# Minibinder design against a Hyphomicrobiales ribbon-helix-helix protein

The site on this ribbon-helix-helix domain-containing protein from Hyphomicrobiales poses a problem of mixed chemistry. Its largely helical surface sets leucine, valine and phenylalanine beside glutamates and arginines, so a binder has to cover greasy side chains while accommodating charges of both signs.

Target sequence: MTVKRSLSIRGHRTSITLEEAFWRRLNALARERSITTAELVAEIDGARDAKVNLSSALRVHLLEEALERQKDESGSRDRDPL

Starting minibinder, 78 residues: SSENEEVIREALRGDKRLARRVLRKLGEMPQFSREQVERLIEAVDRMEDEEKLYAFFEILGEALGPEFEELLREAMEE

In silico complex, binder last:
């Protein structure tokens, strides 16, 4: 199930359609990095290849994060930075 | 059901070959490009802790629901 949301990205309102599970993971990742979801989206948008649409870039970024994340068996996804 | 979850969990136990097959099938969907799938396959190839495959497939299952279950079933059958 996809959800459409509007975010302010570098001063422009951008509509993004993304599956609800990806929205939840995007929000969680932003919180983990102590930034807003709009700021995280802006970073991914600025780094993406212009020919890749934004929703696709967000999905891949979240999947890459899941594959590269180092965690033990505790199941905790979060550690406080210093 | 819970029996399907156990089958999926056992199938995902450390099997990079299955993960690559699933990723290739994802590349056939309009949401992903071939370049993006290749990047994800490289990440799978480099990973040292195959338990991370479980988190990866969990995200896909949550996002795609029945579509992911069908992709996984097809990948397991070749």
């Amino acid at each position: 199930m996809t959800v459409k949301r509007s975010l302010s990205i570098r001063g422009h309102r951008t509509s993004i359609t993304l599956e609800e599970a990806f929205w939840r993971r995007l929000n969680a990742l932003a919180r983990e990095r102590s930034i807003t979801t709009a700021e995280l989206v802006a970073e991914i948008d600025g780094a993406r290849d212009a020919k890749v649409n934004l929703s696709s870039a967000l999905r891949v970024h979240l999947l890459e994060e899941a594959l590269e994340r180092q965690k033990d068996e505790s199941g905790s996804r979060d550690r406080d930075p210093l | 059901s819970s029996e399907n979850e156990e089958v999926i969990r056992e199938a995902l136990r450390g099997d990079k070959r299955l993960a690559r097959r699933v990723l290739r099938k994802l590349g056939e969907m309009p949401q992903f490009s071939r370049e993006q799938v290749e990047r994800l396959i490289e990440a799978v190839d480099r990973m040292e802790d195959e338990e991370k495959l479980y988190a990866f497939f969990e995200i896909l299952g949550e996002a795609l629901g029945p579509e992911f279950e069908e992709l996984l079933r097809e990948a397991m059958e070749e």

Every structure and every effect on binding described here is computed rather than measured. Each trial mutates the reference, meaning the best design so far. Target residues are always labelled as such, and all others belong to the binder.

## Helices 3 and 4 and the loop before them

Trial 1 combines K52S and F56Y, and the prediction is a setback. In the starting design, K52 on helix 4 lies against target Q70, while F56 covers target L63 and L67. Serine shortens the reach of position 52, and tyrosine brings a hydroxyl toward the leucines. Either could be costly, but the variant has no reliable modelled placement to show which.

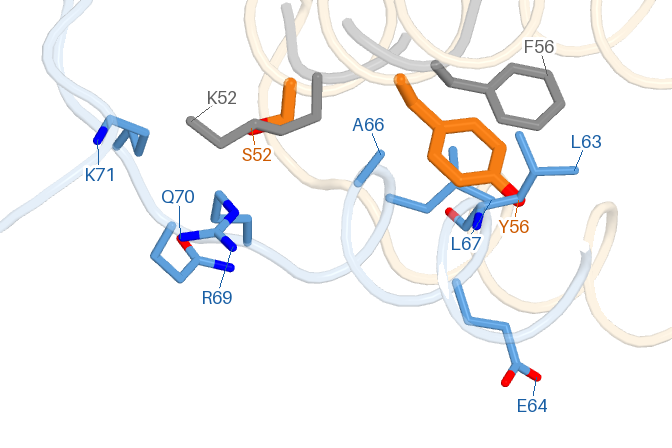
K52S and F56Y laid onto the earlier design's pose near target L63, L67 and Q70, with old side chains gray, new ones orange and target residues blue. Dashes in these pictures mark polar contacts in a single prediction; some don't hold up in repeat predictions, and the text doesn't count them.

For the Q36W variant of trial 2, predicted binding weakens. Q36 on helix 3 hydrogen bonds to the side chain and backbone of target S56 and rests on target V60. The new contacts are uncertain, but a bulky indole plausibly fits this partly polar spot poorly.

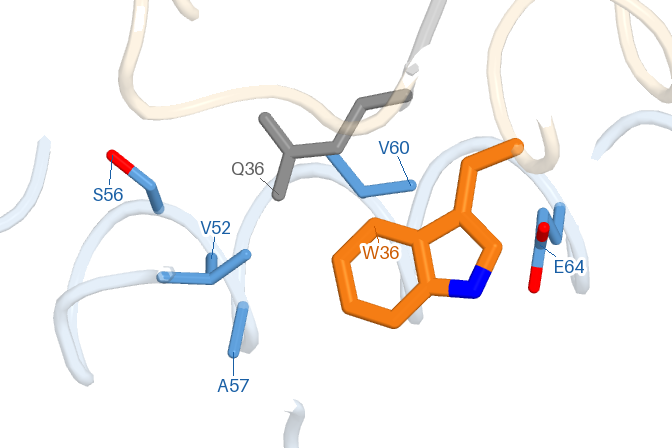
Q36W beside target V52, S56 and V60.

Trial 3, F32I with E51Q, probably gives a worse binder, according to the computation. F32 reaches from the loop to target R59, V60 and L63, whereas E51 has no lasting contact. That makes the lost aromatic ring the likelier cause, though the mutations are not separated and the variant cannot be placed with confidence.

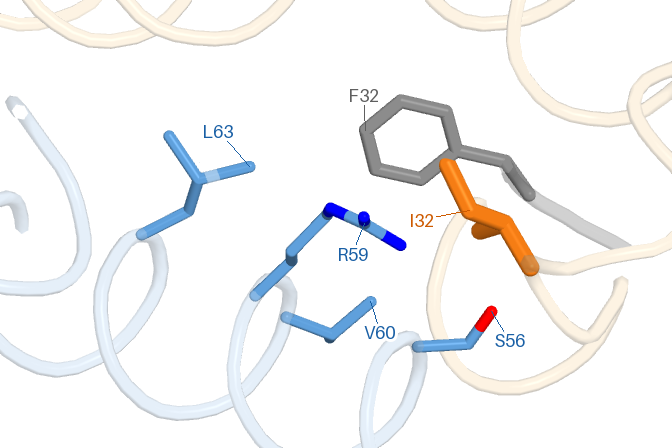
F32I with target S56, R59, V60 and L63.

Trial 4 pairs Q31E with L53A, a predicted setback. Q31 lies against target R59 and hydrogen bonds through its backbone to target S56, while L53 only grazes target L67. The added charge may be unwelcome, or alanine may weaken the binder's own packing. No dependable complex is available to distinguish these ideas.

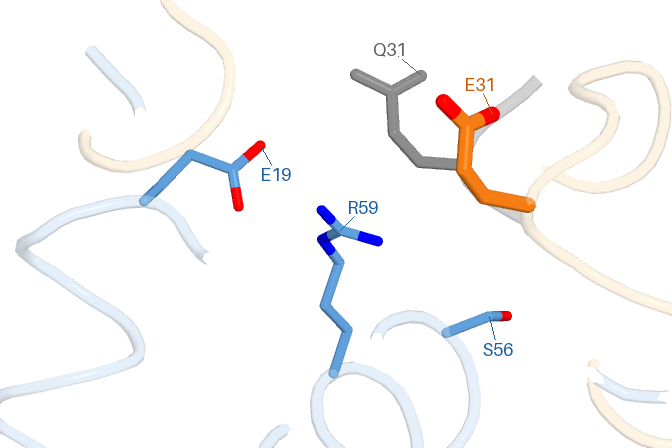
Q31E near target E19, S56 and R59.

With F56H alone in trial 5, computed binding strength shrinks. Histidine puts a smaller, polar ring where phenylalanine covers target L63 and L67. Its position is unresolved, but the result suggests that these leucines prefer a nonpolar partner.

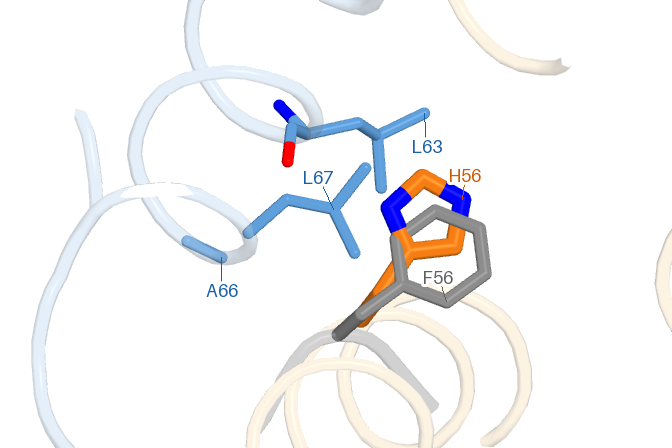
F56H facing target L63, A66 and L67.

Trial 6, E50D with K52L, is expected to make a worse binder. E50 has no regular partner on the target, and K52 touches target Q70. Leucine may suit that polar neighbour less well, and aspartate tends to destabilize helices. Both explanations remain guesses without a trustworthy bound model.

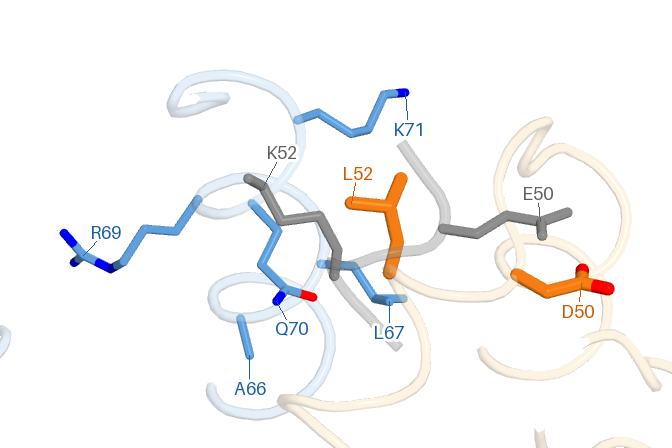
K52L and E50D, with target L67, R69 and Q70.

Trial 7 tries Q36H, in sum a neutral change to predicted binding. Histidine can donate and accept hydrogen bonds, so it might substitute for glutamine at target S56, although its contacts cannot be assigned. The starting design remains the reference.

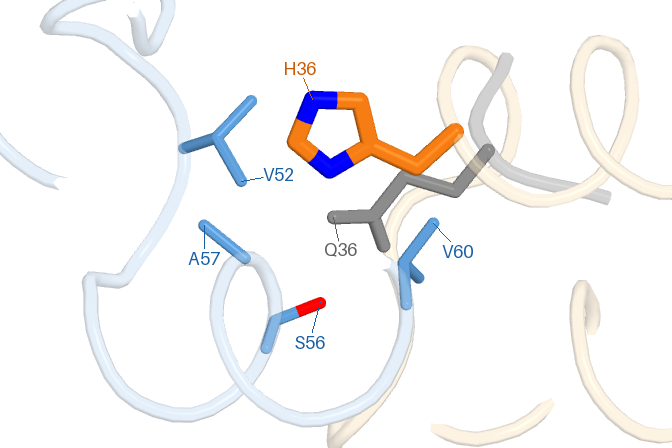
Q36H beside target S56, A57 and V60.

## Helix 3 opposite target residues 52 to 60

For the L12A and Q36E variant of trial 8, predicted binding grows stronger. E36 gives up glutamine's hydrogen bond to the backbone of target S56, but still bonds to that serine, packs against it and target V60, and forms a salt bridge with target R59. The backbone of Q31 also gains a hydrogen bond to target R59.

Position 12, on helix 1, makes no persistent target contact before or after. The likely explanation is therefore a glutamine-sized acid meeting an arginine, although Q36E is not tested alone. Both mutations enter the new reference.

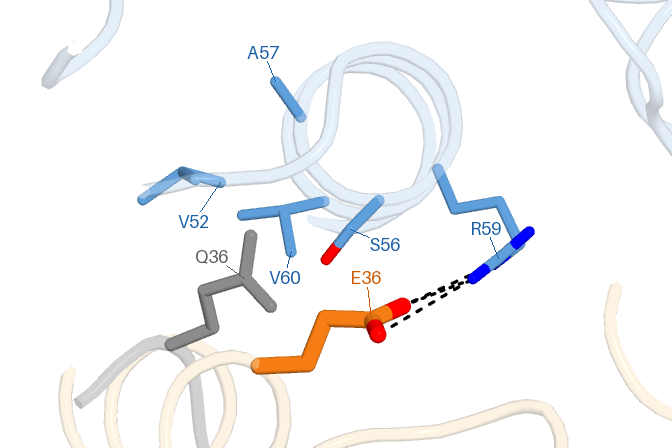
Q36E with target S56, R59 and V60.

Trial 9, E35I, is modelled as probably neutral. E35 only brushes target V52, while isoleucine settles against it. This extra nonpolar contact with a target loop apparently adds little, and the reference keeps E35.

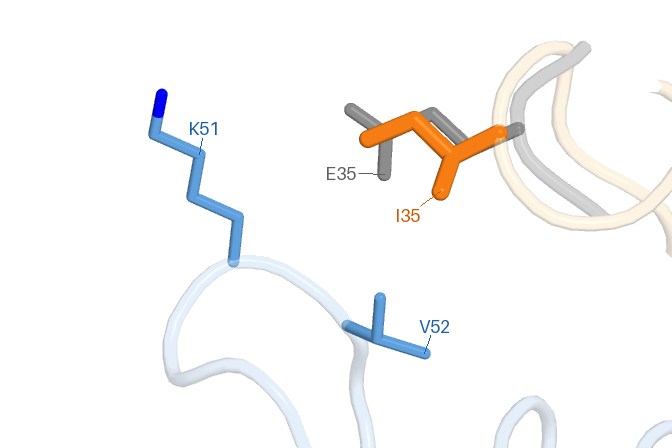
E35I next to target K51 and V52.

## Helices 3 and 4 across the target's helical face

Trial 10 combines L40A and K52L, and the prediction is a large setback. L40 sits on target V60 and L63. In this reference, K52 runs along target L67, E68 and R69 and hydrogen bonds to the backbones of the latter two. The variant's placement is uncertain, but alanine would cover less hydrophobic surface and a leucine side chain cannot form hydrogen bonds, so both mutations may contribute.

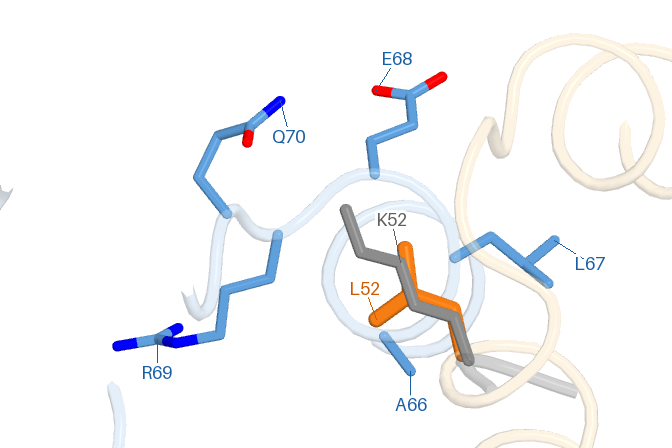
K52L laid onto the earlier design's pose, near target L67, E68 and R69.

With I59A and A63E in trial 11, expected binding strength falls sharply. I59 contacts target F22, R25 and L63, and A63 lies against target E19 and F22. No convincing complex emerges for the variant. Trimming position 59 could leave a cavity, while glutamate at 63 would bring bulk and negative charge close to target E19.

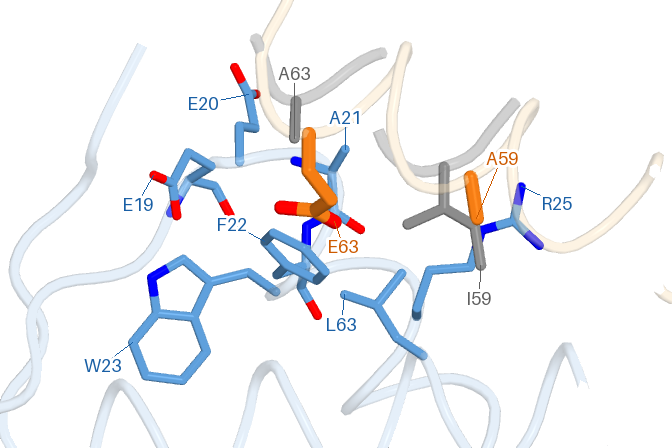
A63E and I59A laid onto the earlier design's pose, near target E19, F22, R25 and L63.

Trial 12, R46S with K52L, is predicted to give a much worse binder. Serine cannot keep the salt bridge from R46 to target E68, and leucine lacks lysine's amine for bonding to the nearby target backbone. Losing positive charge here is a plausible cause, but the new contacts are unknown and neither mutation can be singled out.

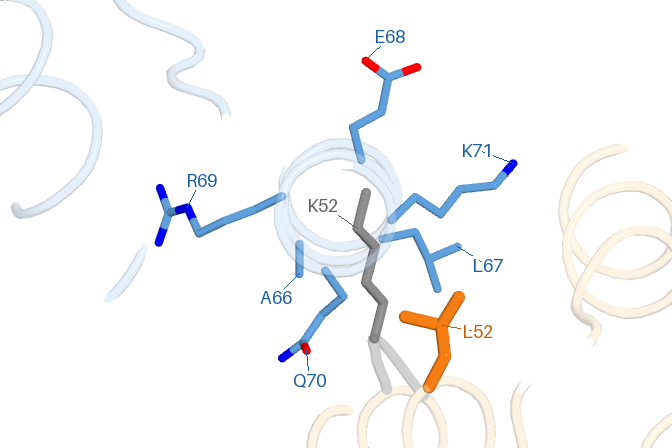
K52L with target L67, E68, R69 and Q70.

Trial 13 makes the single mutation I59L, a large predicted improvement. Leucine retains isoleucine's contacts with target F22, R25 and L63 and also reaches target A21 and L62. The two side chains have the same size, but leucine branches farther from the backbone, which probably fits this hydrophobic patch better. Its greater preference for helices may help too. L59 is carried into the reference.

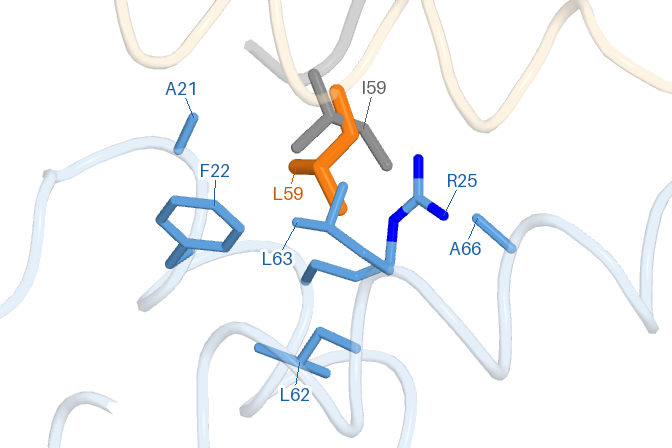
I59L among target A21, F22, R25, L62 and L63.

## The binder loop and the surface around target V60 and L67

For the Q31D variant of trial 14, modelled binding weakens. In this reference, Q31 only skims target E19 and R59. D31 makes a backbone hydrogen bond to target S56 but puts its negative charge near target E19. Repulsion may outweigh the bond, a reading that also fits the earlier variant containing Q31E.

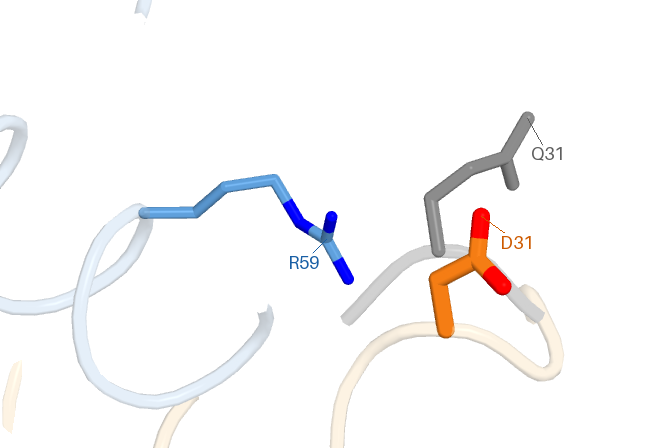
Q31D near target R59, with the old binder laid onto the new pose.

Trial 15, R39K with F56L, probably makes a better binder, by prediction. R39 touches target V60 and forms a salt bridge with target E64, whereas K39 drops the bridge and lies against target V52 and V60. L56 covers target L63 and L67 as phenylalanine does, suggesting that this position needs nonpolar character more than a ring.

Elsewhere, F32 loses contact with target L63, and M47 with target L67. These contacts do not readily explain the gain, and neither mutation can take sole credit. Both pass into the reference.

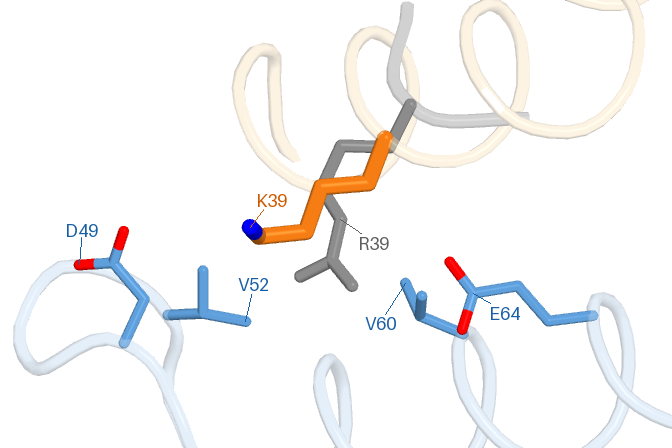
R39K with target D49, V52, V60 and E64.

Trial 16 combines K52M and A55L, and the computed result is a large setback. Methionine keeps lysine's contact with target L67 but loses target Q70. A55 sits against target A66, whereas the larger leucine meets target R69 instead.

The effects spread across the interface. Q31, F32 and L40 gain contacts with target R59, L63 and E64 respectively, while E36 loses its salt bridge to target R59. The mutations may shift the whole binder at the expense of that charge pair, and neither is kept.

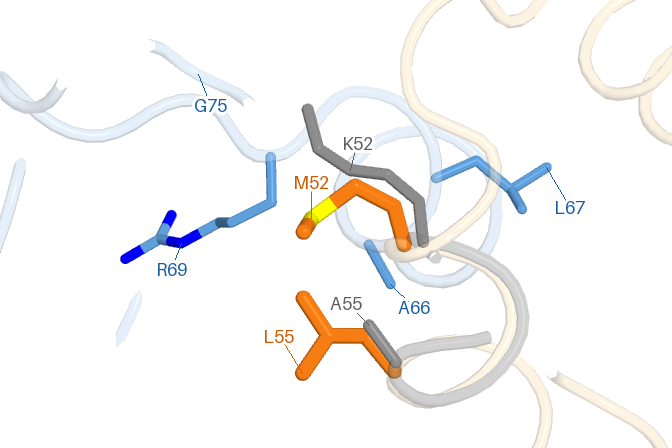
K52M and A55L near target A66, L67 and R69, with the old binder laid onto the new pose.

## The whole interface

The best design is that of trial 15, carrying L12A, Q36E, R39K, F56L and I59L. It is predicted to bind far better than the start, and its interface is modelled with confidence.

Final sequence: SSENEEVIREAARGDKRLARRVLRKLGEMPQFSREEVEKLIEAVDRMEDEEKLYALFELLGEALGPEFEELLREAMEE

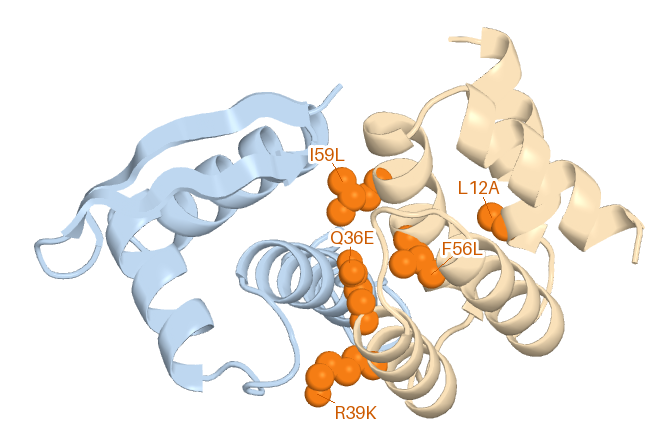
The final complex, with the target pale blue, the binder pale orange and side chains that differ from the start as orange spheres.

The predictions favor a leucine-rich centre, with L40, L56, L59 and L60 gathered around target L63. The clearest single preference is leucine over isoleucine at 59. Beside this centre, the small A55 and A63 fit against target A66 and target E19 and F22 respectively, and F32 rests on target R59.

At the edges, they favor complementary charge and long polar side chains. E36 pairs with target S56 and R59, and R46 now bridges to target E64. K39 lies along target V52 and V60, and K52 along target L67 and Q70.

They disfavor tryptophan at 36, histidine at 56 and an acid at 31. Evidence from paired mutations also argues, less firmly, against shrinking positions 32, 40 or 59, enlarging 55 or 63, or replacing K52. Every variant lacking that lysine is predicted to bind worse, although each carries a second mutation.